# A nanobody against a Mor transcription activator domain

A phenylalanine on one of the target's helices, right beside an aspartate, gives this site its character: an aromatic surface with a charge at its edge. The target is a Mor transcription activator domain-containing protein from the Telluria group, and the binder is a 114-residue nanobody. All structures and binding effects here are model predictions, and experiments might show something different.

Target sequence: MSTTRAALVEILEGVEAIDVDEGAKDKFRQLVGAVANTHGYDWIERASRIDFARGLLRMRVSRPEVRDRLIALYGISRPQAYRIISHALQLSHE

Starting nanobody: QVQLVETGGGLVQPGGSLRLSCTASGFTVRSEDMTWYRQAPGKQRELVAVINRLFGRTNYTDSVRGRFTISRDNTKNMVYLQMNSLKPEDTAVYYCNVAGSNSWGQGTQVTVSS

Numbering is sequential along each chain and follows no antibody scheme. The nanobody meets that phenylalanine, F52, with D33 in CDR1, V50 in CDR2 and A99 in CDR3. Mutations are always in the binder, and each trial is built on and compared with the current lead, initially this starting design.

## Trial 1: N to T at position 59

Predicted affinity is much lower with this CDR2 mutation. Binder N59 rests against target Y74, whereas the threonine variant has no reliable pose. Threonine branches right next to the backbone, which may fit poorly beside the ring.

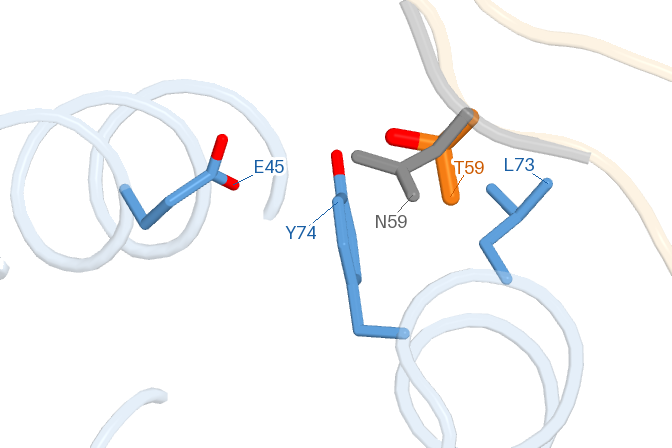
N to T at position 59, overlaid on the earlier pose near target L73 and Y74, with the old side chain gray, the new one orange and target residues blue. Here and below, any dashes link polar atoms that lie close in one sampled model; some don't hold up in repeat predictions, and the text doesn't count them.

## Trial 2: R to Q at position 30, R to F at position 57

The calculation strongly disfavors this pair. In CDR1, R30 forms a salt bridge with target E16; in CDR2, R57 pairs with target E45 and lies along N37, I44 and S48. Neither replacement is charged, but the variant cannot be placed with confidence, and the two effects cannot be separated.

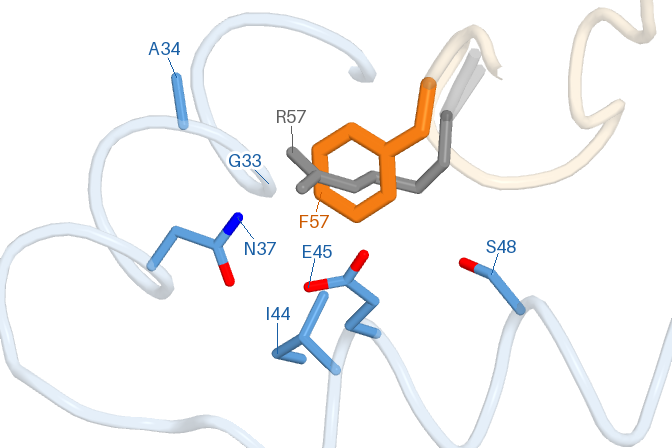
R to F at position 57, with target N37, I44, E45 and S48.

## Trial 3: R to H at position 53

This CDR2 mutation is predicted to be very harmful. Binder R53 makes a salt bridge with target D51, despite the like charge of target R54 nearby. No dependable pose emerges with histidine, which is shorter, mostly neutral and probably a poor substitute beside the aspartate.

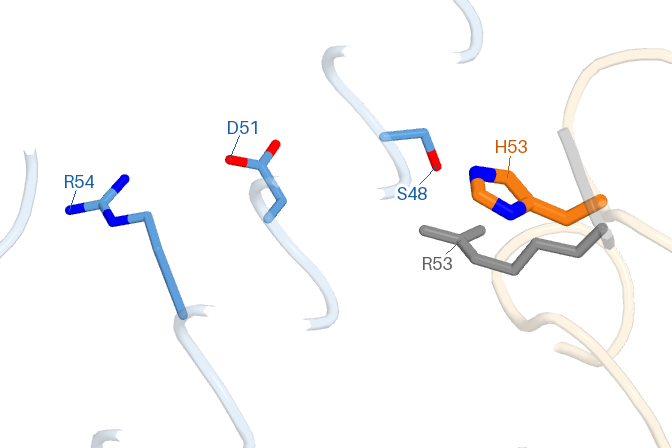
R to H at position 53, with target S48, D51 and R54.

## Trial 4: R to S at position 30, E to Y at position 32

Together these CDR1 mutations leave predicted affinity far lower. Serine cannot reproduce the salt bridge from R30 to target E16, while binder E32 has no stable contact to lose in this lead. The variant's placement is uncertain, and either mutation could be responsible.

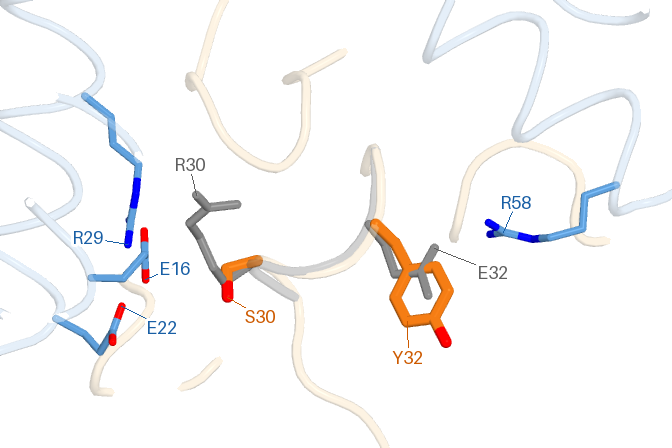
R to S at position 30 and E to Y at position 32, overlaid on the earlier pose near target E16, R29 and R58.

## Trial 5: D to P at position 33, G to L at position 100

The combination is heavily disfavored by the calculation, with no trustworthy pose. Binder D33 lies against target F52, and G100 in CDR3 just grazes target L56, M59, V61 and R69. Proline constrains the backbone and leucine adds bulk, so either might disturb the fit.

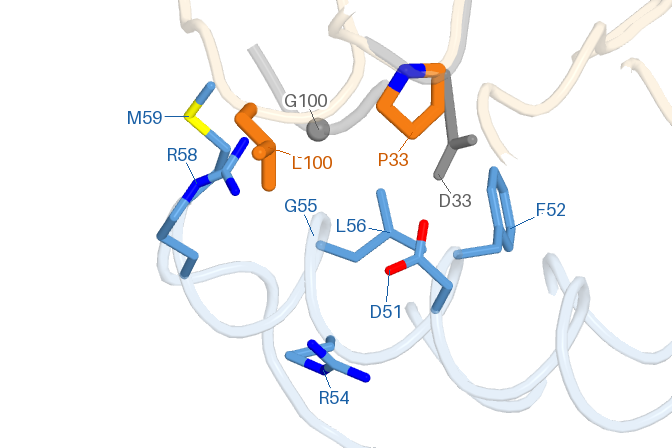
D to P at position 33 and G to L at position 100, overlaid on the earlier pose near target F52, L56 and M59.

## Trial 6: N to L at position 52, R to L at position 57

These CDR2 mutations are jointly predicted to be harmful. Binder N52 touches target S48 and hydrogen-bonds to Y74; leucine instead packs against E45 and Y74. L57 trades the arginine's contacts for target G33. The nanobody shifts, bringing its F55 to target R29, Q30 and V32 but losing contacts with F52 and R69, apparently a poor exchange.

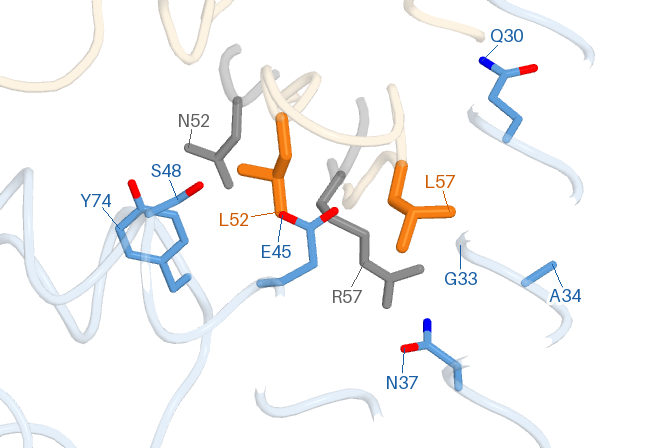
N to L at position 52 and R to L at position 57, with target G33, E45, S48 and Y74.

## Trial 7: G to V at position 100

Predicted affinity is far lower with valine. The glycine only brushes the target around L56 and M59, which might look like a hydrophobic gap to fill, yet the variant has no credible pose. The loop may need glycine's small size or its backbone freedom.

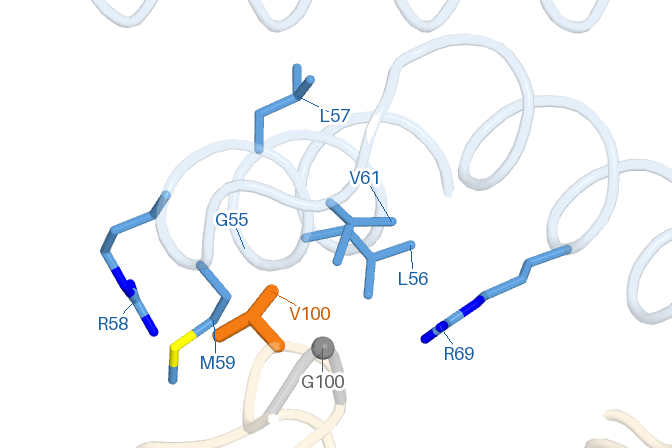
G to V at position 100, overlaid on the earlier pose near target L56, M59, V61 and R69.

## Trial 8: R to S at position 57

Serine here is predicted to be very harmful, and the complex is no longer confidently modelled. The arginine's salt bridge to target E45 and packing along N37, I44 and S48 are probably beyond so small a residue. The starting design remains the current lead.

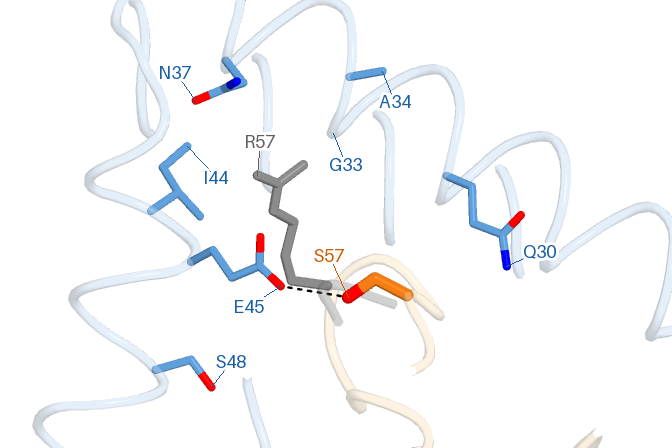
R to S at position 57, with target N37, I44, E45 and S48.

## Trial 9: L to R at position 54

The calculation favors this CDR2 mutation, and the variant becomes the current lead. Leucine merely leans on target D51, whereas arginine forms a salt bridge with it. Binder R53 gives up its own bridge to pack against D51, escaping the like charge of target R54, and binder D33 gains a hydrogen bond to the F52 backbone. The charges seem better arranged.

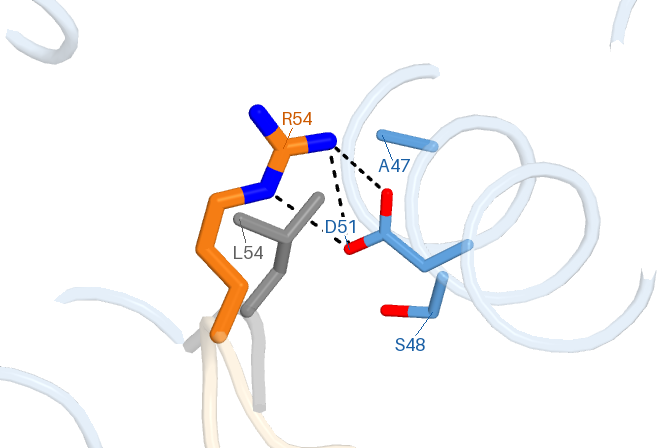
L to R at position 54, with target A47, S48 and D51.

## Trial 10: G to D at position 100

Aspartate is strongly disfavored by the calculation. It gains a salt bridge to target R58 that glycine cannot make, and binder R53 pairs with D51 again. However, binder D33 leaves target F52, N52 loses its bond to Y74, and R57 comes off S48. A side chain here seems to unsettle the wider interface.

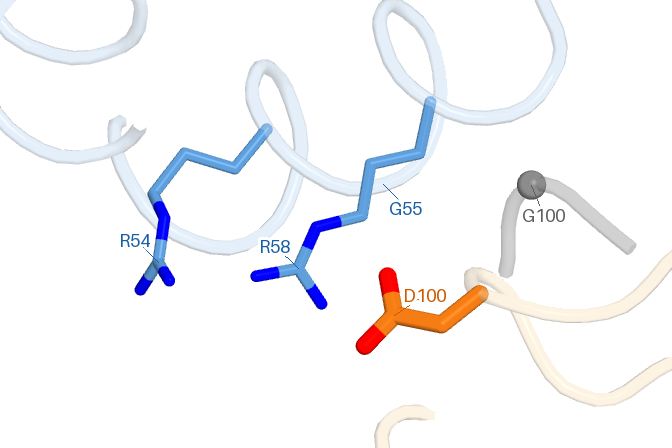
G to D at position 100, with the old binder overlaid on the new pose near target R54, G55 and R58.

## Trial 11: R to Y at position 30

Predicted affinity is lower with tyrosine. In the current lead, R30 forms salt bridges with target E16 and E22. The ring packs against E22 and D26 instead, and the binder's D33 and N52 lose contacts with target F52 and Y74. This acidic patch appears to prefer a positive charge.

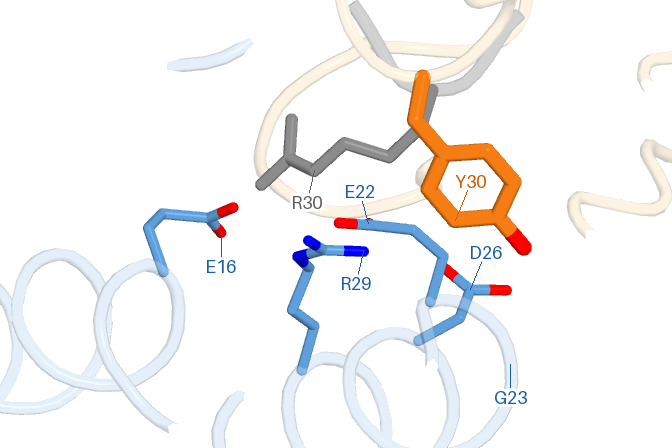
R to Y at position 30, with target E16, E22, D26 and R29.

## Trial 12: R to D at position 57

This charge reversal is predicted to be helpful and is carried forward. The arginine's packing and its salt bridge to target E45 give way to a hydrogen bond with S48. Positive charge is evidently dispensable in this background. A well-placed polar group may suffice, though the contacts do not fully explain why aspartate gains where serine lost.

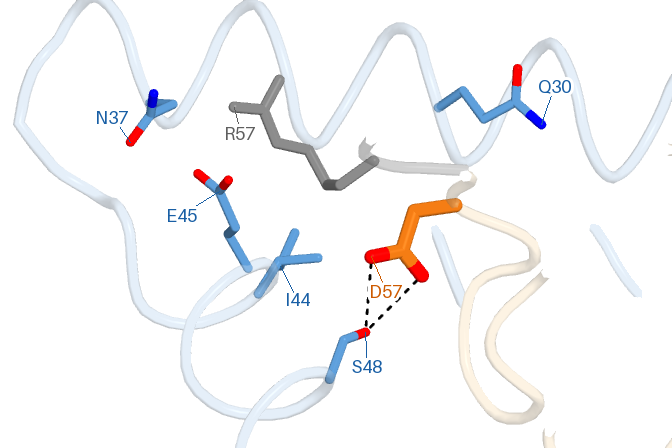
R to D at position 57, with target I44, E45 and S48.

## Trial 13: D to N at position 33, R to Y at position 53

The calculation disfavors this pair. Binder D33 packs against target F52 and bonds to its backbone; asparagine bonds to the D51 backbone instead. Y53 still touches D51 but lacks the arginine's hydrogen bond to that backbone. Binder R54 also approaches the like-charged target R54. Neither mutation can be singled out.

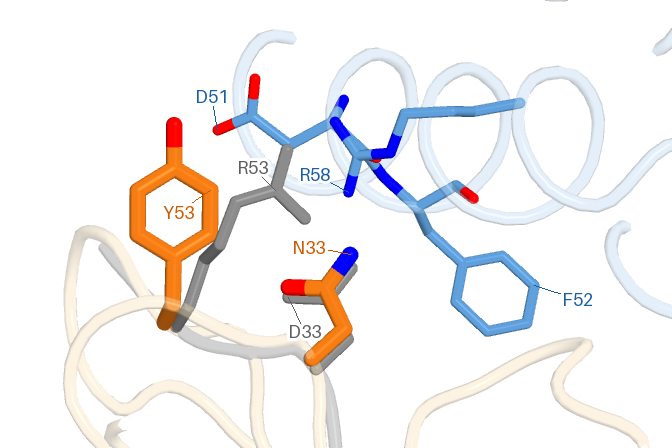
D to N at position 33 and R to Y at position 53, with target D51, F52 and R58.

## Trial 14: N to V at position 59

Valine is predicted to be very harmful. N59 now sits against target L73 and Y74, seemingly a good home for a hydrophobic residue, but the variant yields no reliable pose. Valine shares threonine's branching, suggesting that shape matters here, though both also lack the amide.

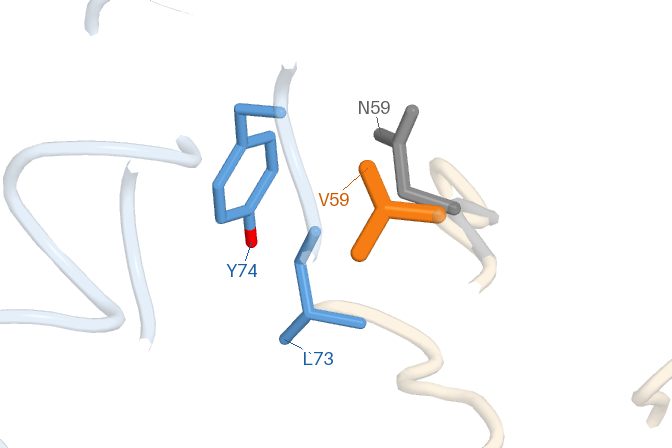
N to V at position 59, overlaid on the earlier pose near target L73 and Y74.

## Trial 15: I to F at position 51, D to Q at position 57

Predicted affinity is higher, and both CDR2 mutations enter the current lead. Binder F51 packs against target D26, which isoleucine hardly reaches. Q57 replaces the hydrogen bond to target S48 with packing on I44 and S48. Meanwhile, binder N52 switches its hydrogen bond from Y74 to D51, F55 gains target A47, and D33 stops packing on F52. Better surface coverage may explain the gain, but neither mutation is tested alone.

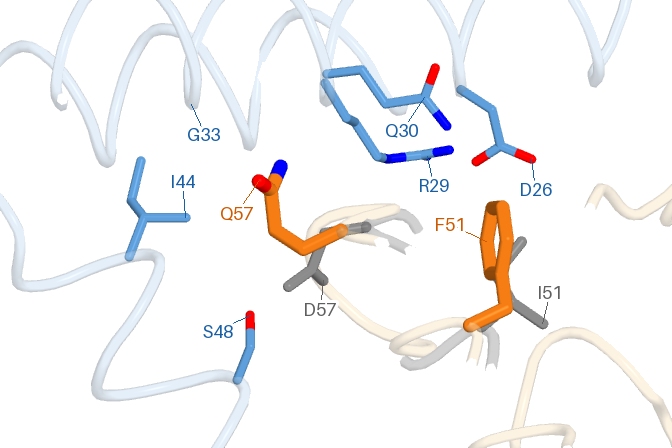
I to F at position 51 and D to Q at position 57, with target D26, I44 and S48.

## Trial 16: N to P at position 52

The calculation strongly disfavors proline. Binder N52 packs on target S48 and hydrogen-bonds to D51, whereas proline only skims S48. Hydrogen bonds from binder G56 to target Q30 and from D33 to the F52 backbone also disappear, outweighing the contacts gained and suggesting a distorted CDR2.

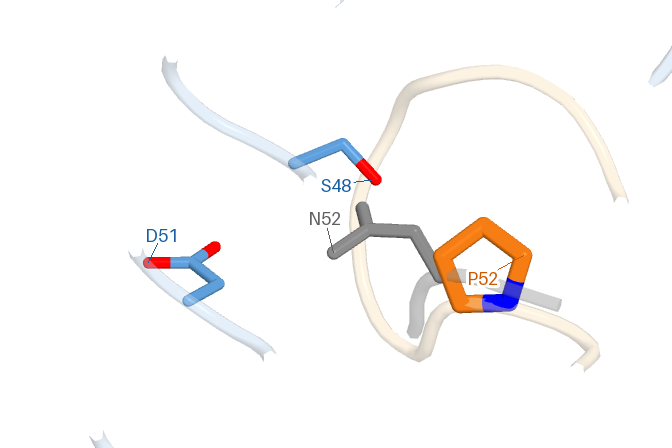
N to P at position 52, with target S48 and D51.

## Trial 17: Q to L at position 57

Leucine gives a lower predicted affinity. It keeps glutamine's packing on target I44 and S48 and adds E45, while binder L47 loses target R69. A nonpolar tip may sit poorly beside serine and glutamate, though the contacts alone do not settle this.

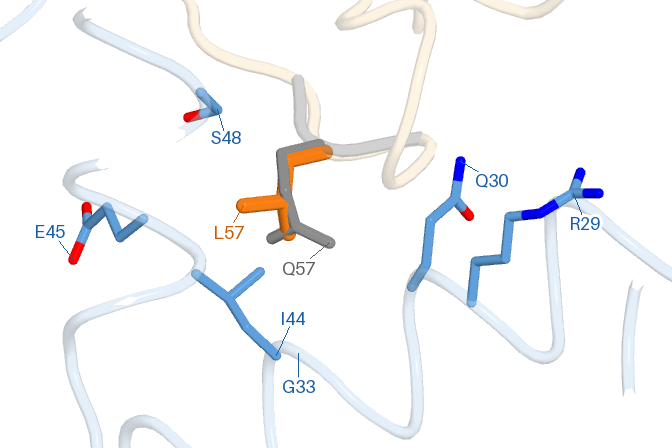
Q to L at position 57, with target I44, E45 and S48.

## Trial 18: D to R at position 33, V to L at position 50

This pair is predicted to be very harmful. R33 turns a like-charge approach to target D51 into a salt bridge and packs on F52, while L50 keeps valine's contacts with F52 and L73. Yet D33's bond to the F52 backbone goes, along with binder N52's bond to D51 and a salt bridge from binder E32 to target R58. The larger residues may jointly crowd the site.

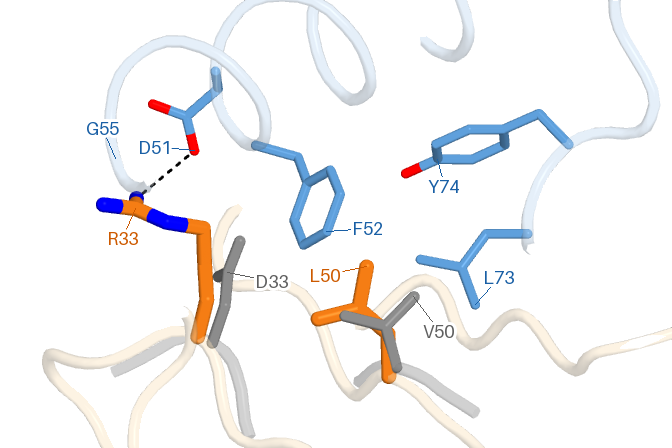
D to R at position 33 and V to L at position 50, with target D51, F52 and L73.

## Trial 19: R to S at position 30

On its own, serine leaves predicted affinity far lower. The salt bridge to target E16 is gone, with no lasting contact in its place. Binder F51 and R72 stop packing on target D26, and G56 loses its bond to Q30. The arginine probably anchors this whole edge.

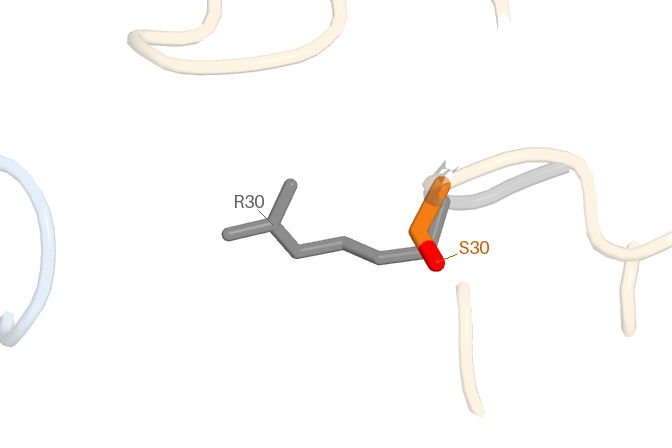
R to S at position 30, with the old binder overlaid on the new pose and no target residue close enough to draw.

## The final design

The best design comes from trial 15, with a confidently modelled interface and much higher predicted affinity than the start. It carries I to F at position 51, L to R at position 54 and, by way of aspartate, R to Q at position 57.

Final nanobody: QVQLVETGGGLVQPGGSLRLSCTASGFTVRSEDMTWYRQAPGKQRELVAVFNRRFGQTNYTDSVRGRFTISRDNTKNMVYLQMNSLKPEDTAVYYCNVAGSNSWGQGTQVTVSS

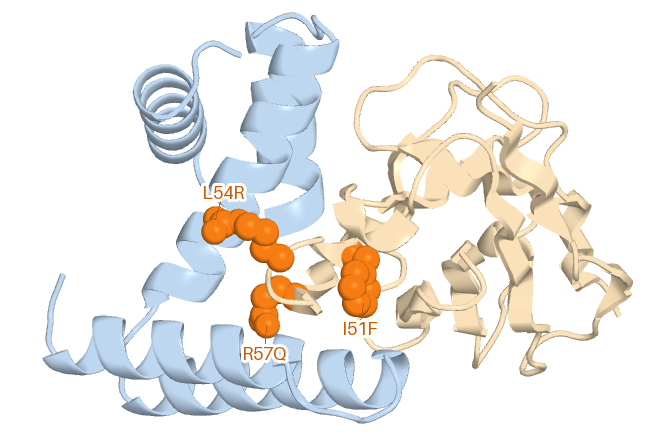
The final complex, with the target pale blue, the binder pale orange and side chains that differ from the start as orange spheres.

## What this target wants

The predictions favor arginines facing the target's acidic residues: binder position 30 against E16, and positions 53 and 54 around D51. Nearby, they favor keeping N52 for its hydrogen bond to D51 and D33 for its bond to the F52 backbone. Position 57 does well with aspartate or, alongside F51, with glutamine resting on target I44 and S48.

Hydrophobic contact comes from binder V50 and A99 on target F52, L47 on L73, and F55 against L12, W43, I44 and A47. In the framework, Y37 bonds to target R69 and R72 pairs with D26. None of these is mutated alone, so their importance is inferred from the models.

The predictions argue against replacing G100, putting threonine or valine at 59, proline at 52, or serine or leucine at 57. They favor a new salt bridge or packing contact chiefly when the rest of the interface stays seated.